Ranking mutations in a minibinder against a rhodanese domain-containing protein

Target, a rhodanese domain-containing protein or one domain of it: MDQYQQLVEAALQTVDEVFPWDLEEEIETTSSLILLDIREAHEFEMMHIKNSLHVPRGVLEGACVWNYDDTVPELAKARNQNIIVICRSGNRSALAAQTMQLMGFENVRSLKMGIKGWNDNDIEMVDANQQIVDIDKADKWLNMAVSADKLQP

Starting minibinder, 70 residues: FEVDFRNYTREDFFRLYQFLLTGEPREVLEVLRRHRDGLKGRLRERVERLIRLFERRNPEAYERYKEIVQ

Co-folded model of the target and the binder:
């Protein structure tokens, strides 16, 4: 297990996860759920869960507090709101949720398997133009092979 | 692969999903069929989504063995 996975496993000792199929139901029945997508802008623009709040991981802490250029009022006031943190695979979101717990967020969870698991379960997504994303196209993009120059020699 | 359809849990469904990703293709389709046939309502619909996922990820194996789920 590499150092990245060690950090993720440690975060999951305190960070609860939600399965995609359970979140789909929760969205249908819950009126005050914040879907927080922490991926980079190009990832979000290609596909995201409808009605997601987009705050890239790199500015998340500043977005969660008042009086910064990065402040997102919806997050700064949301310490007691139900928040689901979303990334591609569930790794980045587990770490981000842990950070948000340290910042006093009381009800933050991570989407298990991320956008990949969401699409695997045929749950709808939209692009930057609010158009429904084709499941097969999303699957190809989400499961692109790691280029050879990034593999361990 | 053991499962009790009378007391089917979310962990059972997650285990099925993981098996789809890692198991032998023909065996995965046999397990998916059994789950589809043994479950009702929303749970059955979720398994039907997993059969579509299997086809998407394993198109050649699906063509070879799709009679299992027909």
């Amino acid at each position: 297990m590499d150092q990245y996975q060690q950090l993720v496993e440690a975060a999951l000792q305190t960070v609860d996860e939600v399965f995609p199929w359970d979140l789909e139901e929760e969205i249908e029945t819950t009126s005050s759920l914040i879907l927080l997508d922490i991926r980079e802008a190009h990832e979000f623009e290609m596909m995201h869960i409808k009605n997601s709040l987009h705050v890239p991981r790199g500015v998340l802490e500043g977005a969660c507090v008042w009086n910064y250029d990065d402040t997102v009022p919806e997050l700064a006031k949301a310490r007691n709101q139900n928040i689901i943190v979303i990334c591609r695979s569930g790794n980045r979101s587990a770490l981000a949720a842990q950070t948000m717990q340290l910042m006093g967020f009381e009800n933050v969870r991570s989407l298990k398997m991320g956008i990949k698991g969401w699409n695997d379960n045929d749950i709808e997504m939209v692009d930057a133009n609010q158009q429904i994303v084709d499941i097969d196209k999303a699957d190809k993009w989400l499961n692109m092979a790691v280029s050879a120059d990034k593999l361990q020699p | 692969f053991e499962v009790d359809f009378r007391n089917y849990t979310r962990e059972d469904f997650f285990r099925l999903y993981q098996f789809l990703l890692t198991g032998e293709p023909r065996e995965v389709l046999e397990v998916l069929r059994r789950h589809r046939d043994g479950l009702k309502g929303r749970l059955r619909e979720r398994v039907e989504r997993l059969i579509r996922l299997f086809e998407r990820r394993n198109p050649e194996a699906y063509e070879r063995y799709k009679e299992i789920v027909q």

The target site combined a largely hydrophobic patch (F19, W21, K112, M113) with an acidic surface that included D22, E24, E25, E28, D120, D122, D136 and D139. Binder helix 1 lay over the patch, while arginines on helix 3 faced the acids. All structures and changes in binding described here were computed predictions rather than measurements. Each round was compared with the reference, meaning the best design up to that point.

Round 1 tried F14→D in binder helix 1, and the modelled interface deteriorated sharply. The phenylalanine had rested against target F19, W21, K112 and M113, whereas the variant could not be placed reliably. A short, charged side chain probably could not cover that patch and would be costly to bury.

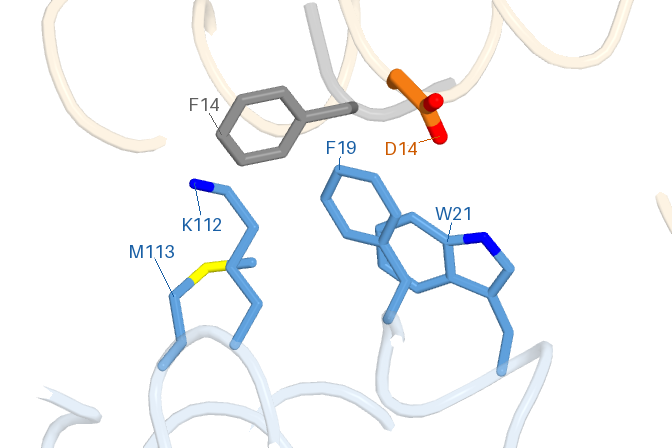
F14→D, with the old side chain gray, the new one orange, and target F19, W21, K112 and M113 blue. Dashes in these pictures mark polar contacts in a single prediction; a bond that most other predictions lack is treated as absent in the text.

In round 2, L20→V in helix 1 improved the modelled interface and became part of the reference. Neither side chain touched the target consistently, although binder R10 gained packing against target D22. The smaller, branched valine may have altered how the helix settled, but the contacts offered no direct explanation.

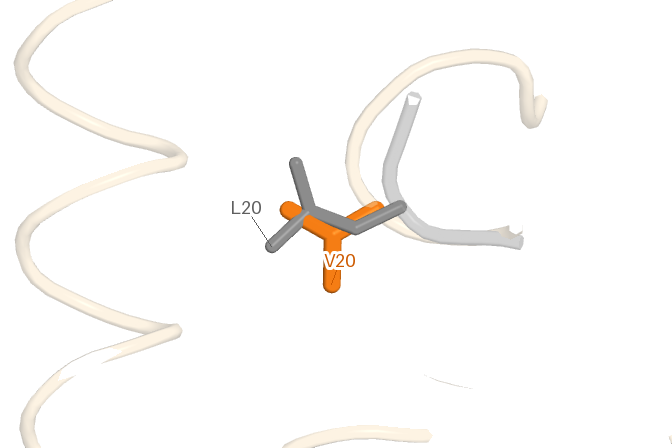
L20→V, with no target residue near enough to show.

Round 3 made F13→R in helix 1, and the modelled interface deteriorated badly. Like the phenylalanine, the arginine lay against target W21, and it added a salt bridge to target D22. However, binder F14 lost its own contact with that tryptophan. The new charge pair apparently could not make up for disturbed aromatic packing.

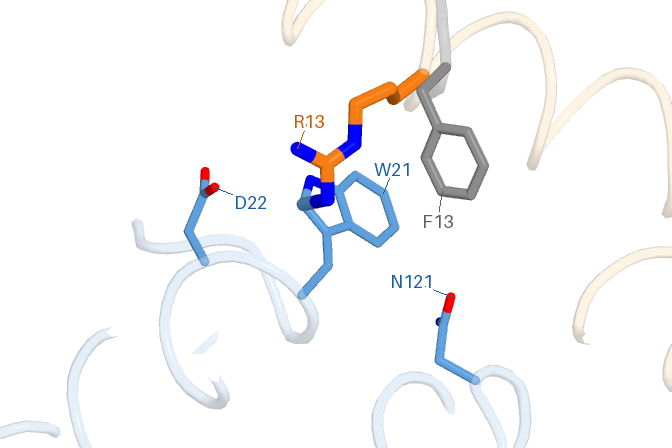
F13→R beside target W21, D22 and N121.

With F13→N in round 4, the modelled interface also deteriorated, though less severely. Asparagine still reached target W21, but a small polar amide presumably made a poorer partner for the indole ring than phenylalanine had.

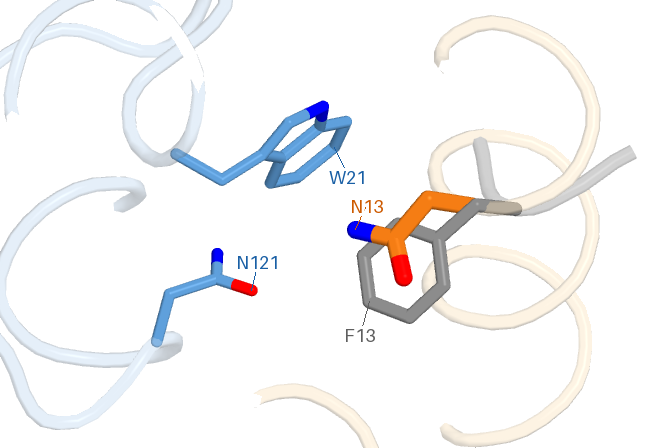
F13→N beside target W21 and N121.

Round 5 reversed a charge in helix 3 with R42→E, and the modelled interface deteriorated. Packing and a salt bridge with target E25 gave way to negative charges sitting close together. Binder R46 gained a hydrogen bond to the backbone of target W21, which seemingly did not offset the repulsion and the lost pairing.

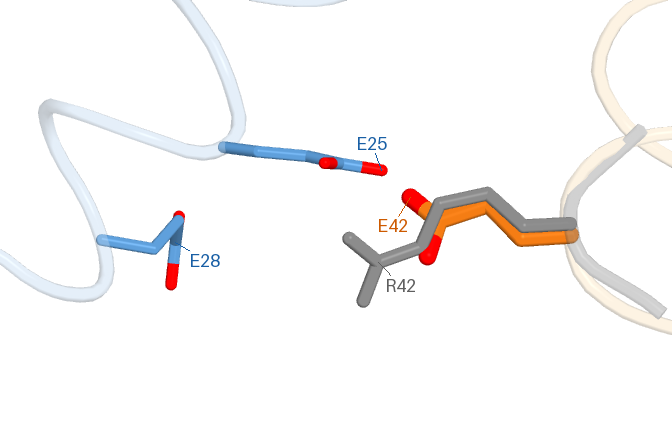
R42→E near target E25 and E28.

Round 6 combined F13→M with L53→K in helix 3, and the deterioration of the modelled interface was large. In the reference, F13 had leaned on target W21 and L53 on target D120, while the variant had no dependable bound arrangement. Lysine near an aspartate might look attractive, but its effect could not be separated from the loss of the aromatic ring.

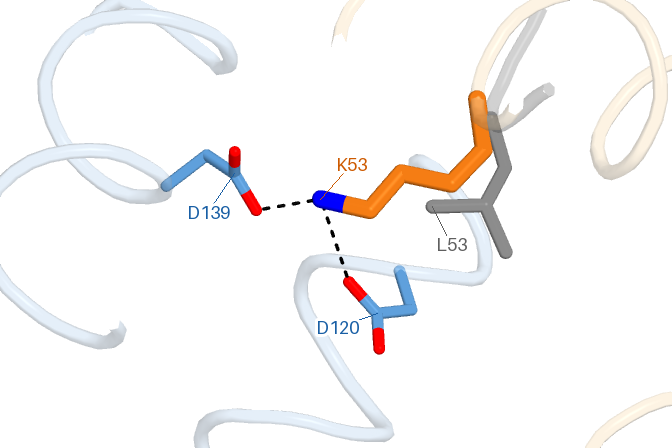
L53→K near target D120 and D139.

Round 7 paired F14→Q and Y17→I, both in helix 1. The modelled interface deteriorated greatly, leaving the binder's position uncertain. F14 had covered the hydrophobic patch, and Y17 had packed against target M113 and D120 while hydrogen-bonding to the latter. Glutamine added polarity and isoleucine lacked the hydroxyl, so either could have contributed.

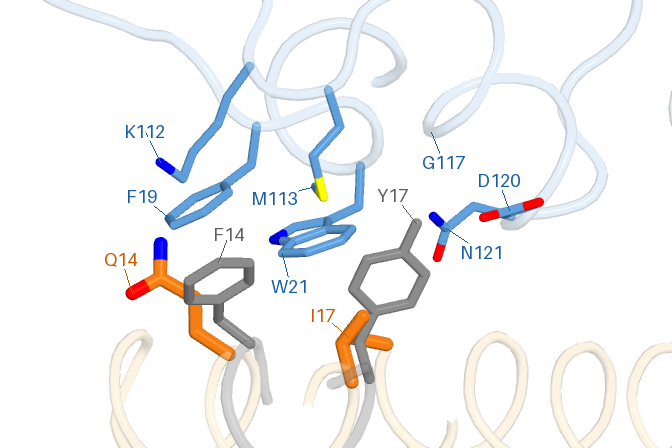
F14→Q and Y17→I laid onto the earlier pose, with target residues including F19, W21, M113 and D120.

In round 8, L50→A and L53→K in helix 3 caused a steep deterioration of the modelled interface. L50 had only grazed target N121, L53 had sat against target D120, and no convincing complex emerged without them. The leucines may also have supported the binder's fold. Its reappearance made L53→K a suspect, although it was never tested alone.

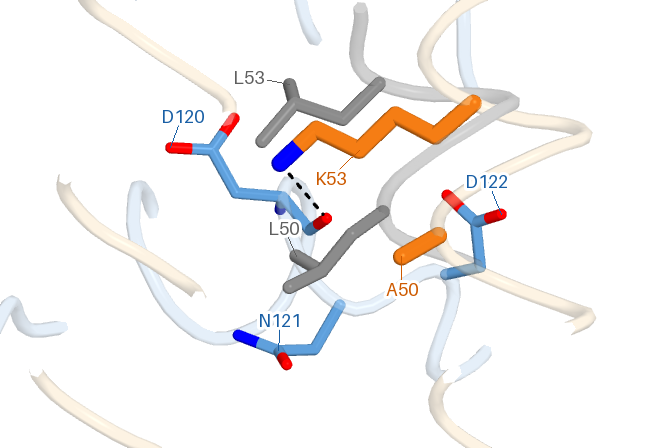
L50→A and L53→K near target D120, N121 and D122.

Round 9 introduced R56→H and R57→Q in helix 3, and the modelled interface deteriorated severely. R56 had hydrogen-bonded to the backbone of target D120, formed a salt bridge with D122 and lain along I135, D136 and D139. R57 had paired with target D120 and D139 and hydrogen-bonded to N143. The variant lacked a reliable placement, plausibly because shorter, mostly neutral side chains could not serve this acidic cluster.

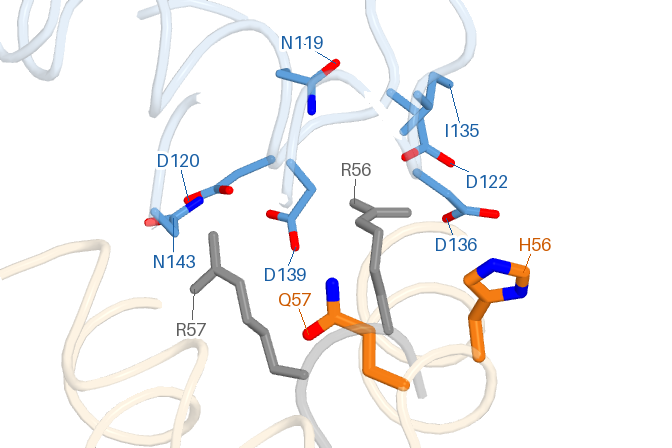
R56→H and R57→Q laid onto the earlier pose, with target residues including D120, D122, D139 and N143.

Round 10 tested R56→N alone, and again the modelled interface deteriorated sharply. Asparagine made a hydrogen bond to target D136 in place of the arginine's whole network. This suggested that position 56 depended on reach, positive charge or both, even with binder R57 still present.

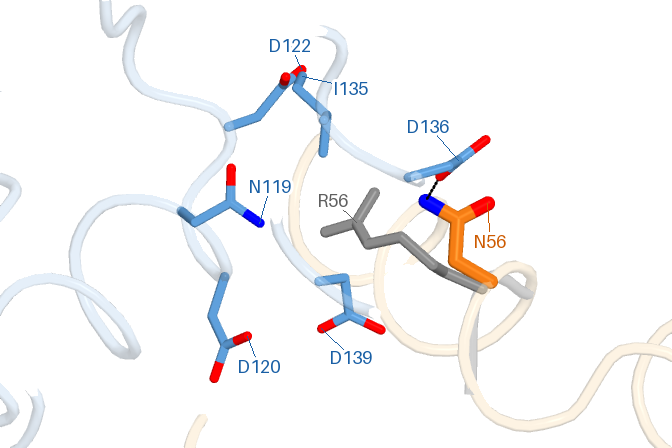
R56→N among target N119, D120, D122, I135, D136 and D139.

F13→L and L53→H came together in round 11, where the modelled interface deteriorated heavily. The original residues had contacted target W21 and D120, respectively, but the variant could not be positioned with confidence. Leucine kept hydrophobicity without a flat ring, and histidine brought a polar ring to an aliphatic position. Their separate effects remained unknown.

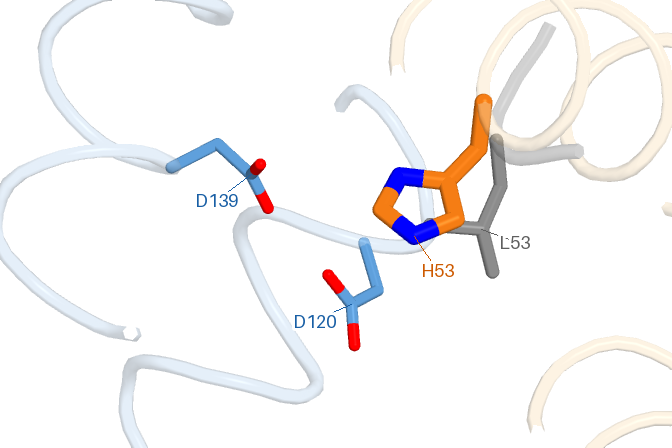
L53→H near target D120 and D139.

Round 12 combined R56→N with R57→F, giving another large deterioration of the modelled interface. The arginines had formed salt bridges across target D120, D122 and D139, and no trustworthy arrangement replaced those. Phenylalanine seemed ill suited to the acids, but R56→N had been very damaging alone, so any added cost was unclear.

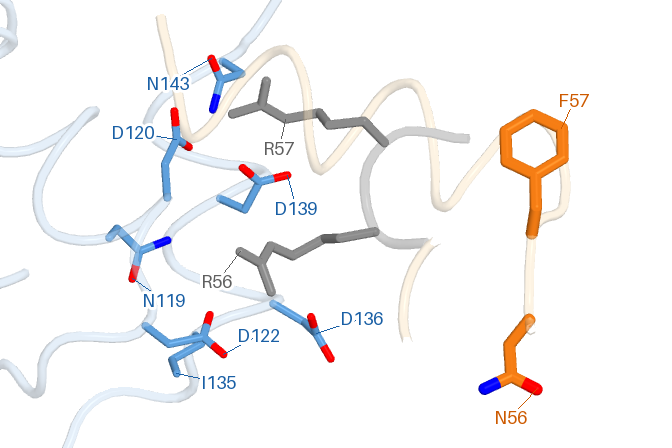
R56→N and R57→F laid onto the earlier pose, with target residues including D120, D122, D136 and D139.

In round 13, Y17→R made the modelled interface deteriorate drastically. The tyrosine had spanned target M113 and D120, whereas the arginine variant found no well-defined position. Arginine could in principle pair with the aspartate, but it probably could not reproduce the ring's fit against the methionine.

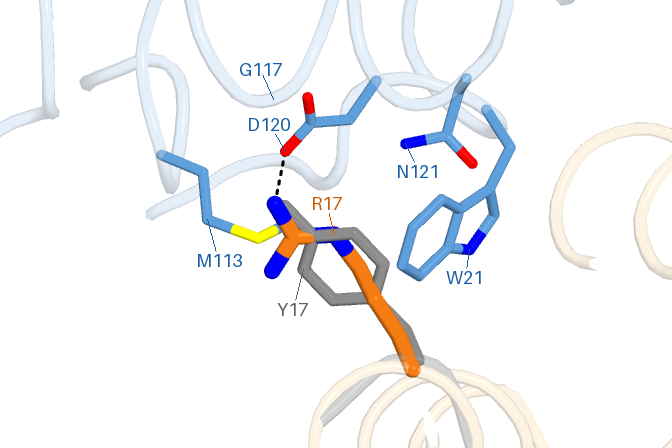
Y17→R among target W21, M113, G117, D120 and N121.

Round 14 tried Y17→K, and the modelled interface likewise deteriorated by a wide margin, with no reliable complex. Taken with the arginine result, this suggested that a flexible positive side chain near target D120 was no substitute for a rigid ring carrying a hydrogen-bonding hydroxyl.

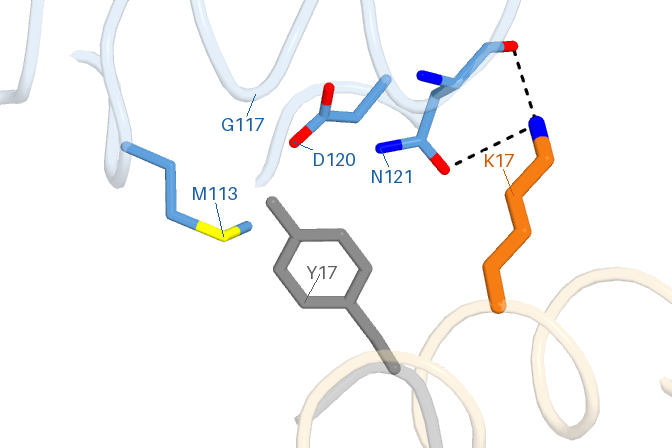
Y17→K among target M113, G117, D120 and N121.

Round 15 brought N7→R in a binder loop and R10→S in helix 1. The modelled interface improved, and both mutations joined V20 in the reference. Position 7 had no consistent target contact before or after. R10 had packed against target F19 and D22 and formed a salt bridge with D22, while serine kept the F19 contact and hydrogen-bonded to target W21 and D22. A compact polar residue may have fitted the edge of the patch better, but neither mutation was isolated, so the credit belonged to the pair.

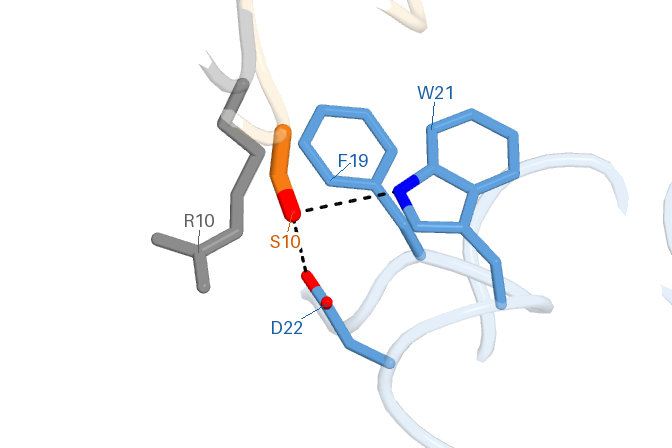
R10→S beside target F19, W21 and D22.

With F13→P and Y17→G in round 16, the modelled interface deteriorated steeply. The rings that had met target W21, M113 and D120 were gone, and the binder's placement became uncertain. Proline and glycine both tend to destabilize helices, so helix 1 itself may also have suffered.

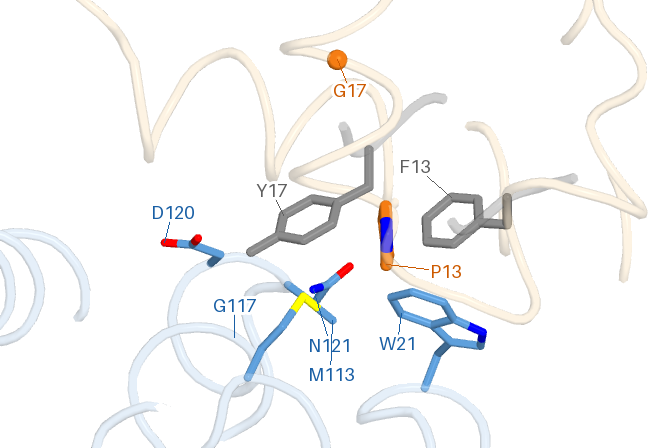
F13→P and Y17→G laid onto the earlier pose, with target residues including W21, M113 and D120.

Round 17 made R49→E and R57→V in helix 3, and the modelled interface deteriorated greatly. R49 had paired with target E24 and rested on N121 and D122, while R57 had bridged to target D120 and D139. No dependable complex was predicted. Removing positive charges while adding a negative one probably clashed with the acidic surface, though the blame could not be divided.

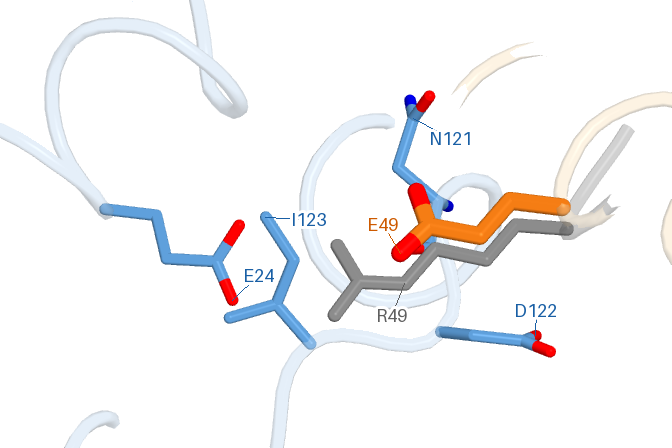
R49→E laid onto the earlier pose, with target E24, N121, D122 and I123.

In round 18, R56→V led the modelled interface to deteriorate. Valine only brushed target D136 and D139, losing the arginine's salt bridge and backbone hydrogen bond. The setback was milder than with asparagine, though against a different reference, and both results fitted a preference for a long, positive side chain.

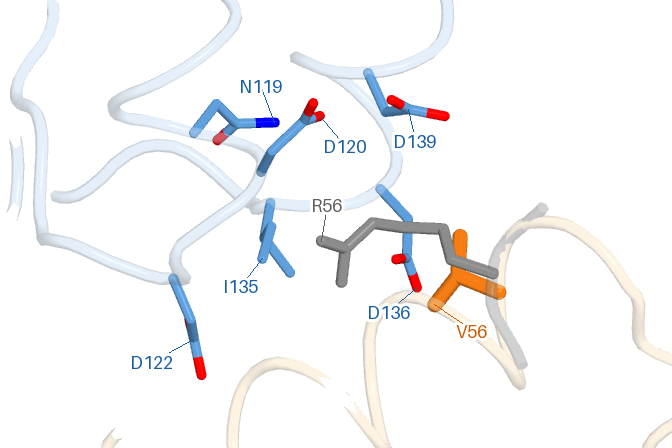
R56→V among target N119, D120, D122, I135, D136 and D139.

Round 19 paired F5→E in a binder loop with R34→I in helix 2. The modelled interface was essentially unchanged, and the reference was kept. Neither position engaged the target steadily in either form, which probably explained the indifference.

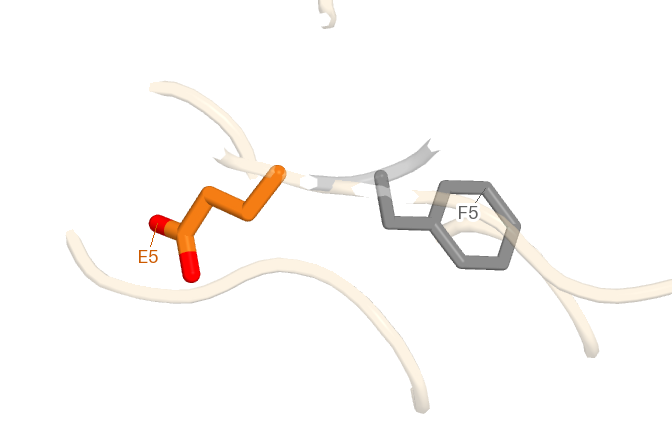
F5→E, with no target residue near enough to show.

The best design overall was the round 15 variant, carrying N7→R, R10→S and L20→V. Its modelled interface was confidently predicted and greatly improved over the start.

Final sequence: FEVDFRRYTSEDFFRLYQFVLTGEPREVLEVLRRHRDGLKGRLRERVERLIRLFERRNPEAYERYKEIVQ

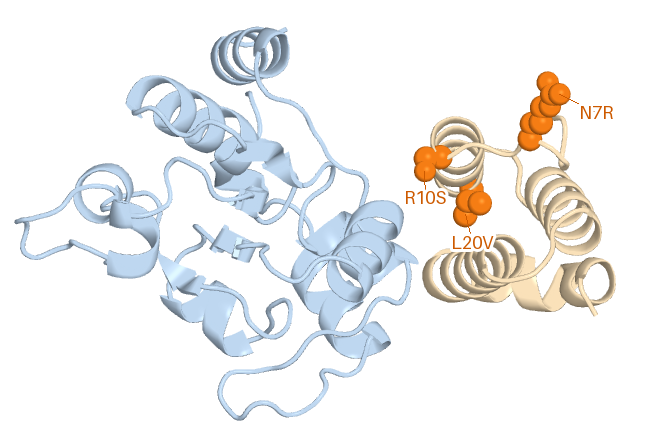
The whole final complex, with the target pale blue, the binder pale orange and side chains that differ from the start as orange spheres.

For this target, the predictions favored an aromatic face on binder helix 1: F13 against target W21, F14 across the hydrophobic patch, and Y17 between target M113 and D120. Every polar or charged replacement tested alone at those positions did worse, even one that added a salt bridge. At the edge of the patch they favored a small hydrogen-bonding S10, at least in company with R7, and away from the contact surface they preferred valine to leucine at position 20.

On binder helix 3, the predictions favored long, positive side chains facing the target's acids. The clearest cases were R56, reaching target D122 and the D120 backbone, and R42, paired with target E25. Support for binder R49, R57 and the hydrophobic L50 and L53 came only from paired mutations, and for R46 and R52 only from their contacts. The changes to avoid, on these predictions, were stripping the rings from helix 1, shortening R56 and placing an acid opposite the target's own.